The binder covered a patch of a Knr4/Smi1-like domain-containing protein from Pseudomonas, a surface made mostly of loops, where aromatic side chains lay among exposed backbone groups and scattered charges.

Target sequence: MIAGVSFNSYFGQGDFADIDAFEKMAGIVFPKKYKEILIGFNGAFILNKPVFKFYNRLLGEDVMSSAGMFLPFGEIEGTFETMEMKYRYPPEGFVQDLIIFSVLGNGDALCFDYRESRFPDDPGVVMWHHEAAPNSDSELSFVASSFLEFLEKLFERLS

Starting sequence of the 65-residue minibinder: MTKEELLELVKKIGEMMAKEKFTRQDFGNLFLYQKALENAETEEQVAPVGEQLLMFEQMVKKRLQ

The binder's second helix ran across target Y10, F11 and the loop around E81, while its third lay against target F45, S66 and G105. All structures and binding effects here were predictions from modelled interfaces, not measurements. Each mutant was built on the incumbent, the best design up to that point, and substitutions always refer to the binder.

## Mutant 1: N29L/E44I/M55Y

Binder N29 grazed target E81, K86 and V103, E44 touched target N8 and L47, and M55 rested on target G105 and N106. The binder bearing N29L/E44I/M55Y was predicted to stick better than the starting design and became the incumbent. L29 packed against target E81, V103 and G105, I44 kept only L47, and Y55 only G105. Binder K62 also gained a salt bridge to target E131. Added nonpolar packing may have helped, though no substitution could be credited alone.

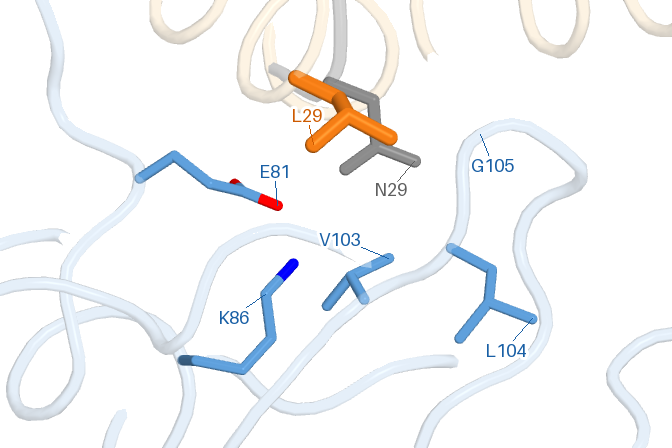
N29L beside target E81, K86, V103 and G105, with the old side chain gray, the new one orange and target residues blue. Here and below, any dashes link polar atoms that lie close in one sampled model; the text counts only contacts that most of the models share.

## Mutant 2: Y33M/M59V

Binder Y33 brushed target V103, L104 and G105, and M59 lay against target N106. The Y33M/M59V substitutions reduced predicted affinity. M33 found no lasting partner, V59 still reached target N106, and the bridge from binder K62 disappeared. The smaller side chains may have supported the interface less well.

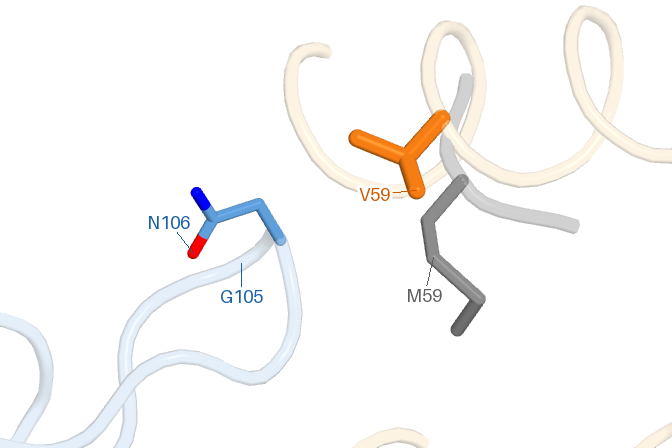
M59V beside target G105 and N106.

## Mutant 3: Q25F/Q52E/Y55M

Binder Q25 skimmed target F80 and Y89, Q52 contacted target F45, G68 and the G105 backbone, and Y55 covered G105. The modelled interaction with the Q25F/Q52E/Y55M variant was essentially unaffected, so the incumbent stayed. E52 gave up target G68 but hydrogen-bonded to S66, M55 regained target N106, and F25 only grazed target E81. Small gains and losses may have cancelled.

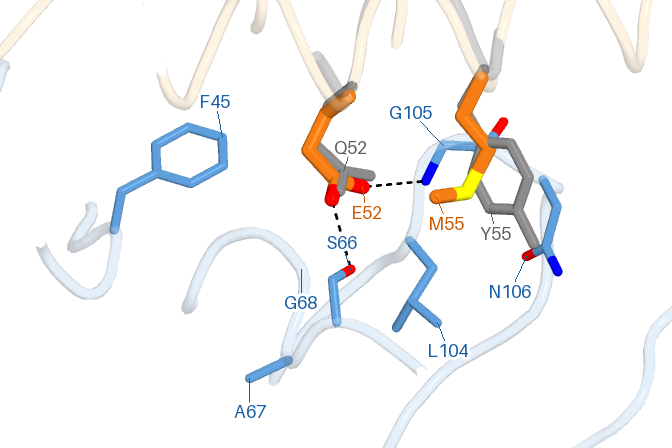
Q52E and Y55M near target F45, S66, G105 and N106.

## Mutant 4: K35N/M59H

Binder K35 leaned on target F11 and E77, and M59 on target N106. K35N/M59H was likely a setback for predicted binding. Both new residues kept those partners and added hydrogen bonds to the target backbone, N35 at E77 and H59 at N106. The contacts did not explain the decline.

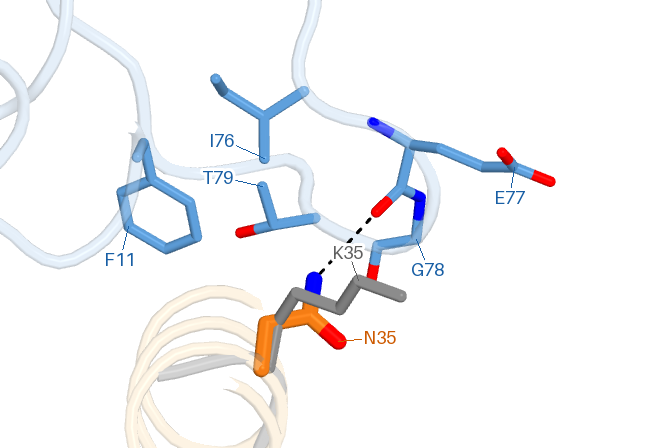
K35N beside target F11 and E77.

## Mutant 5: Q25F/F31I/Q52D

Binder Q25 lay loosely near target F80 and Y89, F31 packed against target T79 and F80, and Q52 reached target F45, G68 and G105. The Q25F/F31I/Q52D complex was computed to bind far less tightly than the incumbent. F25 met target F80, while I31 left it for G78 and T79. D52 hydrogen-bonded to target S66 but lost G68 and G105. Aspartate, one carbon shorter than glutamine, was perhaps unable to span this site.

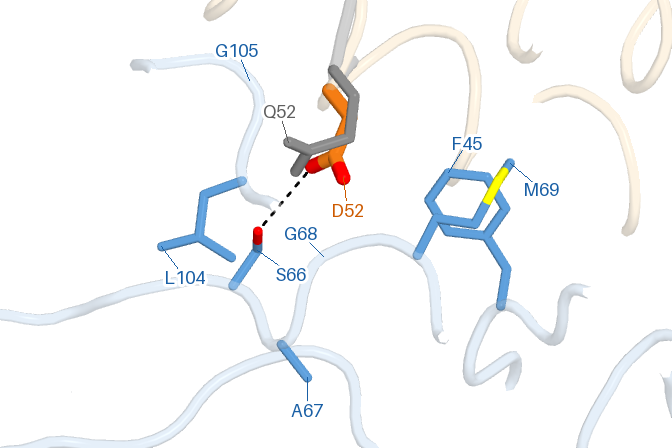
Q52D near target F45, S66, G68 and G105.

## Mutant 6: L29N/Q52E/Y55M

Binder L29 sat against target E81, V103 and G105, Q52 against target F45, G68 and G105, and Y55 against G105. The binder bearing L29N/Q52E/Y55M was predicted to stick better and became the incumbent, leaving only E44I and Q52E changed from the start. N29 hydrogen-bonded to target K86, E52 to both S66 and the G105 backbone, and M55 recovered target N106. Binder R24 also engaged target E81 and Y89. Mutant 3 shared Q52E/Y55M without gaining, which suggested that positions 25 and 29 made the difference.

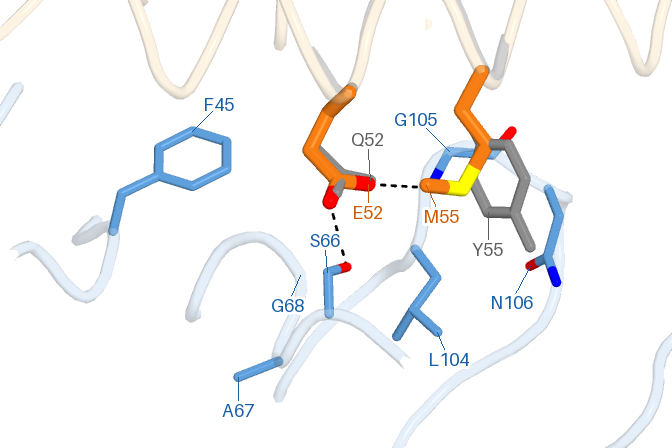
Q52E and Y55M among target F45, S66, G105 and N106.

## Mutant 7: N39F/E52Q

Binder N39 hydrogen-bonded to the backbone of target Y10, and E52 contacted target F45, S66 and G105. The N39F/E52Q substitutions sharply reduced predicted affinity. F39 packed against target Y10 and F11, but its side chain could not hydrogen-bond, and binder R24 lost target E81 and Y89. Q52 kept the glutamate's partners and added others, making position 39 the likelier cause.

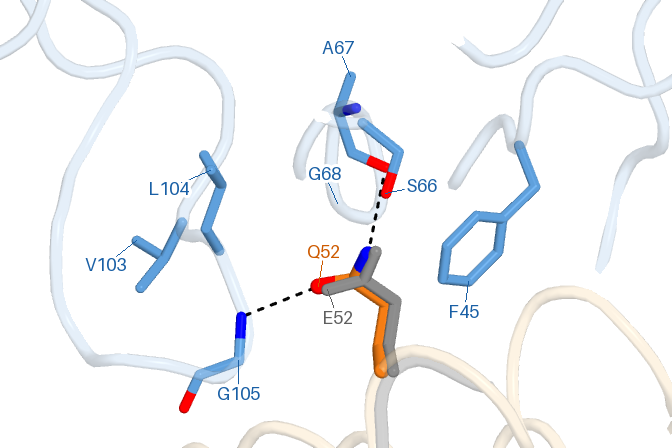
E52Q near target F45, S66, A67 and G105.

## Mutant 8: Q25N/Y33Q/F56Y

Binder Q25 touched target P91 and the Y89 backbone, Y33 hydrogen-bonded to the target G105 backbone, and F56 packed against G105. The predicted interaction with the Q25N/Y33Q/F56Y variant suffered badly. No reliable binding arrangement emerged, so there were no new contacts to interpret. Disturbing both aromatic residues around target G105 was one possible cause.

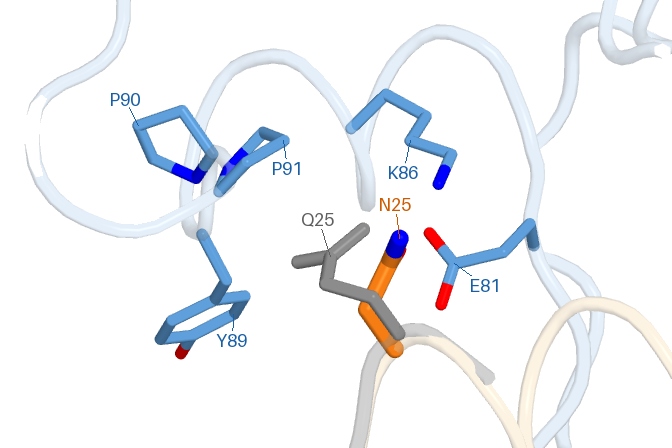
Q25N laid onto the incumbent's pose, near target K86, Y89 and P91.

## Mutant 9: F31L/Q45W/V49I

Binder F31 covered target T79 and F80, Q45 bound along target N8, S9 and Y10, and V49 touched target Y10 and F45. F31L/Q45W/V49I was likely a step back in predicted binding. W45 and I49 kept their neighbours, but L31 lost target T79, and binder G28 lost its backbone hydrogen bond to target E81. A looser hold on that loop may have outweighed the bulk added elsewhere.

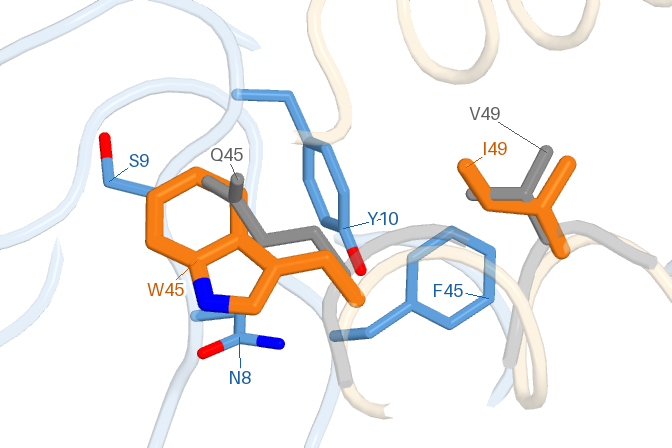
Q45W and V49I beside target N8, S9, Y10 and F45.

## Mutant 10: L32A/K35R

Binder L32 nestled among target F11, M69, P72 and F80, and K35 lay on F11 and F80. The L32A/K35R complex was predicted to bind far less tightly than the incumbent. A32 touched only target Y10, R35 only F11, and binder R24 and G28 let go of target E81. Alanine probably left the leucine's hydrophobic pocket unfilled.

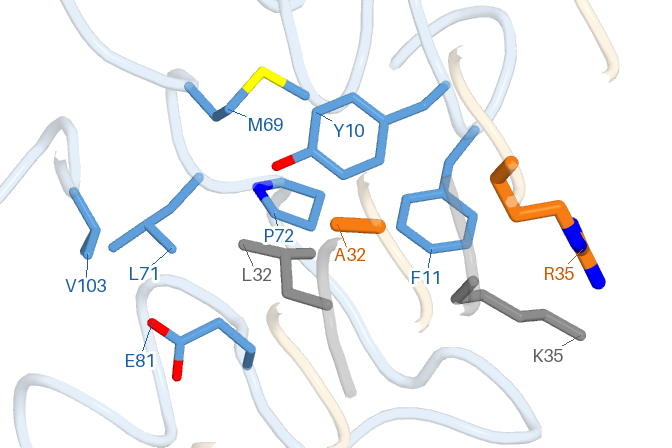
L32A and K35R near target Y10, F11, M69 and P72.

## Mutant 11: R24L/M55L/R63L

Binder R24 formed a salt bridge with target E81 and a hydrogen bond to the Y89 backbone, M55 covered target G105 and N106, and R63 hydrogen-bonded to target H130. The binder bearing R24L/M55L/R63L was expected to stick far worse than the incumbent. L24 merely brushed target F80, L55 kept only G105, and L63 had no stable partner. Losing the arginines' polar contacts, which leucine could not replace, probably hurt.

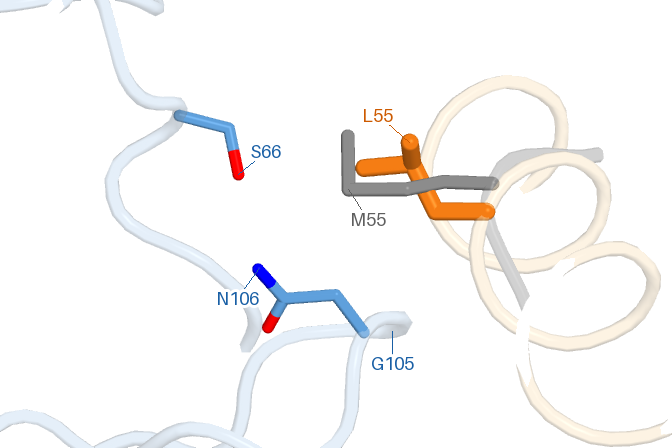
M55L beside target S66, G105 and N106.

## Mutant 12: L32F/M55P/F56Q

Binder L32 filled the pocket at target F11, M69, P72 and F80, while M55 and F56 lay over target G105, with M55 also on N106. The L32F/M55P/F56Q substitutions greatly reduced computed affinity, and the binder could not be placed with confidence. Proline, lacking a backbone amide hydrogen, may have disrupted the third helix, though crowding by F32 or loss of the F56 ring was also plausible.

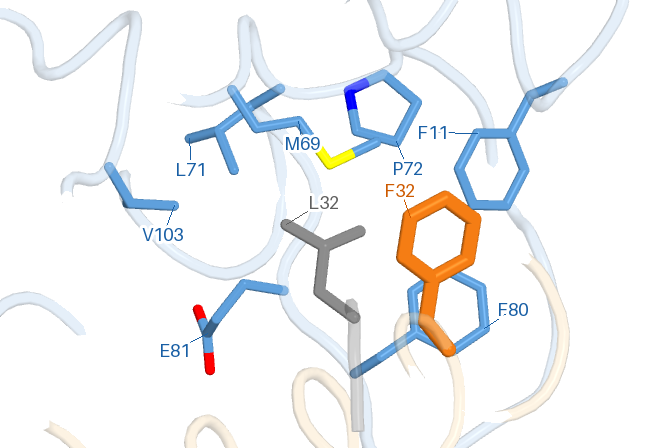
L32F superimposed on the incumbent's pose, among target F11, M69, P72 and F80.

## Mutant 13: Y33F/A36R

Binder Y33 hydrogen-bonded to the target G105 backbone, and A36 sat against target Y10 and M69. The modelled interaction with the Y33F/A36R variant suffered severely, and its position on the target was uncertain. A long, charged arginine probably fitted poorly in alanine's nonpolar space, although removing the tyrosine hydroxyl could also have mattered.

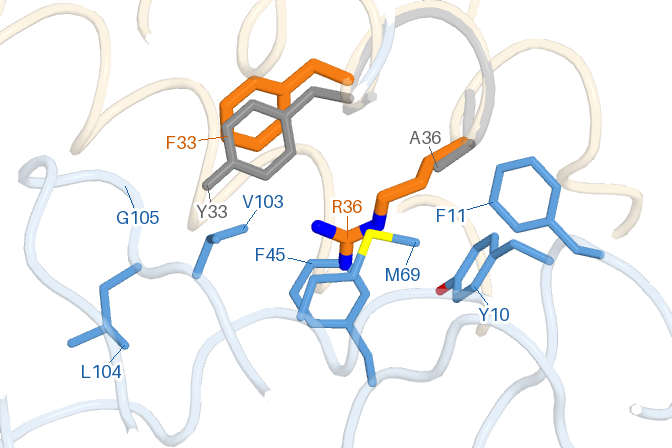
A36R and Y33F overlaid on the incumbent's pose, near target Y10, M69 and G105.

## Mutant 14: Q25F/N29R

Binder Q25 contacted target Y89 and P91, and N29 contacted target K86 and V103. Q25F/N29R was likely an improvement in predicted binding and became the incumbent. F25 packed among target F80, M85, K86 and Y89. R29 took over the salt bridge to target E81 from binder R24 and hydrogen-bonded to the target backbone at L104 and G105, apparently offsetting the like charge of nearby K86. Q25F had appeared in mutants 3 and 5 without a gain, so the ring may have needed this partner to settle.

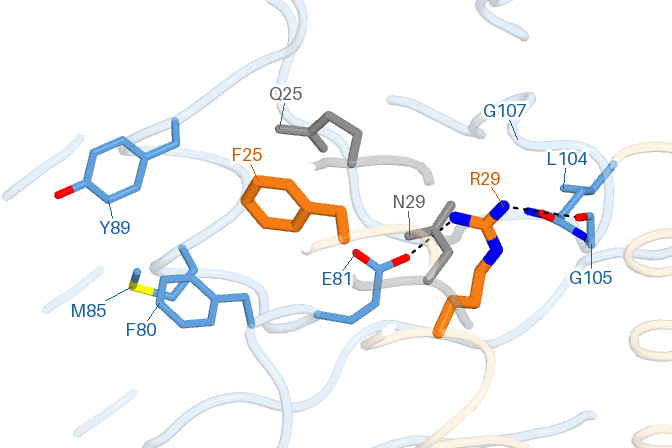
N29R and Q25F among target F80, E81, M85, Y89, L104 and G105.

## Mutant 15: R24H/L32V/Q45F

Binder R24 now rested on target F80, L32 touched target F11, M69, P72, T79 and E81, and Q45 hydrogen-bonded to target N8 and Y10. The R24H/L32V/Q45F complex was predicted to bind much less tightly than the incumbent. H24 scarcely reached target F80, V32 kept only F11, and the new phenylalanine traded the hydrogen bonds for packing against target L47. The interface seemed to loosen at several points together.

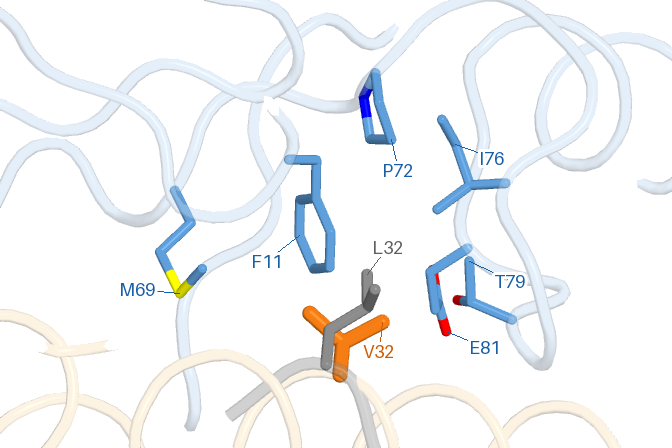
L32V near target F11, M69, P72, T79 and E81.

## Mutant 16: L32A/K62Q

Binder L32 occupied the pocket around target F11, M69 and P72, and K62 paired with target E131. The binder bearing L32A/K62Q was predicted to stick worse than the incumbent. A32 again reached only target Y10, and the neutral Q62 hardly met E131. Binder F31 and Y33 picked up target F11 and M69, respectively, perhaps partly making up for the missing leucine.

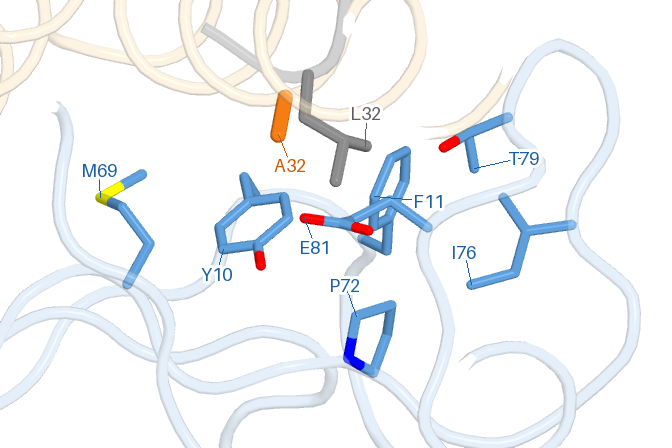
L32A near target Y10, F11, M69 and P72.

## Mutant 17: R29K/V49Q/F56M

Binder R29 linked target E81, V103, L104 and G105, V49 packed against target Y10 and F45, and F56 against target G105. The R29K/V49Q/F56M substitutions strongly reduced predicted affinity, and the binder shifted on the target. K29 kept only a hydrogen bond to the target L104 backbone, Q49 barely met its aromatic neighbours, and M56 stayed on G105. Lysine probably could not reproduce arginine's spread of hydrogen-bond donors, while polar glutamine likely suited the rings poorly.

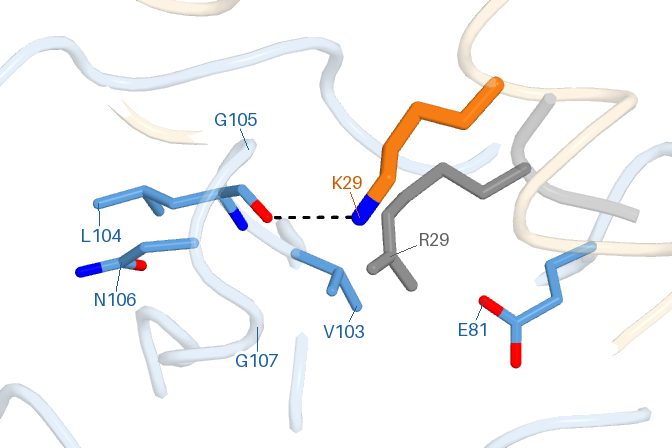
R29K near target E81, V103, L104 and G105.

## Mutant 18: E51W/M55L

Binder E51 formed a salt bridge with target R157, and M55 lay across target L104, G105 and N106. The predicted interaction with the E51W/M55L variant was about unchanged, so the incumbent stayed. W51 spread over target P50, V51, S65, S66 and R157, while L55 kept only G105. The new packing may have balanced the lost salt bridge and methionine contacts.

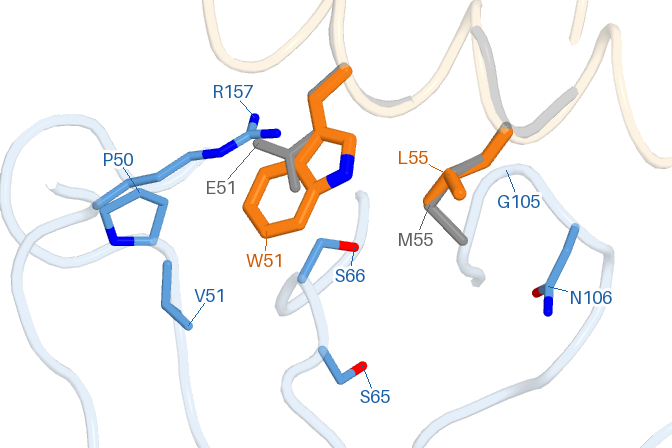
E51W and M55L near target P50, V51, S66, G105 and R157.

## What the predictions favor

The best design was mutant 14, carrying Q25F/N29R/E44I/Q52E relative to the start. It was predicted to bind far better than the starting design, with a confidently modelled interface.

Final sequence: MTKEELLELVKKIGEMMAKEKFTRFDFGRLFLYQKALENAETEIQVAPVGEELLMFEQMVKKRLQ

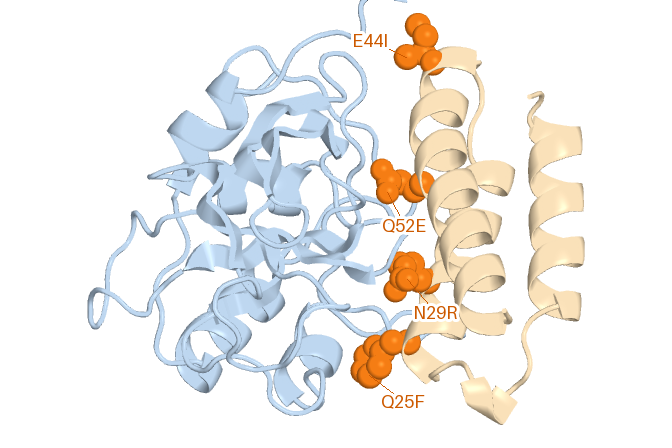
The final complex, with the target pale blue, the binder pale orange and side chains that differ from the start as orange spheres.

Because substitutions always came in groups, each preference was an inference. On the binder's second helix, the predictions favored leucine at 32 for the pocket at target F11, M69 and P72, and phenylalanine at 31 along the target T79 loop. They also favored phenylalanine at 25, against target F80 and Y89, paired with arginine at 29 to join target E81 to the L104 and G105 backbone. Beside target Y10, a small residue at 36 and a hydrogen-bonding one at 39 seemed best.

On the third helix, they favored glutamine at 45 for target N8, a nonpolar residue at 49 for target Y10 and F45, and a polar side chain at 52, such as glutamate, long enough to reach both target S66 and G105. Binder Y33, F56, M59 and K62 appeared worth keeping, whereas positions 51 and 55 tolerated some variation. The changes to avoid were shrinking binder L32 or E52, stripping polar contacts from the interface edges, and introducing a bulky charge at 36 or a proline within the helix.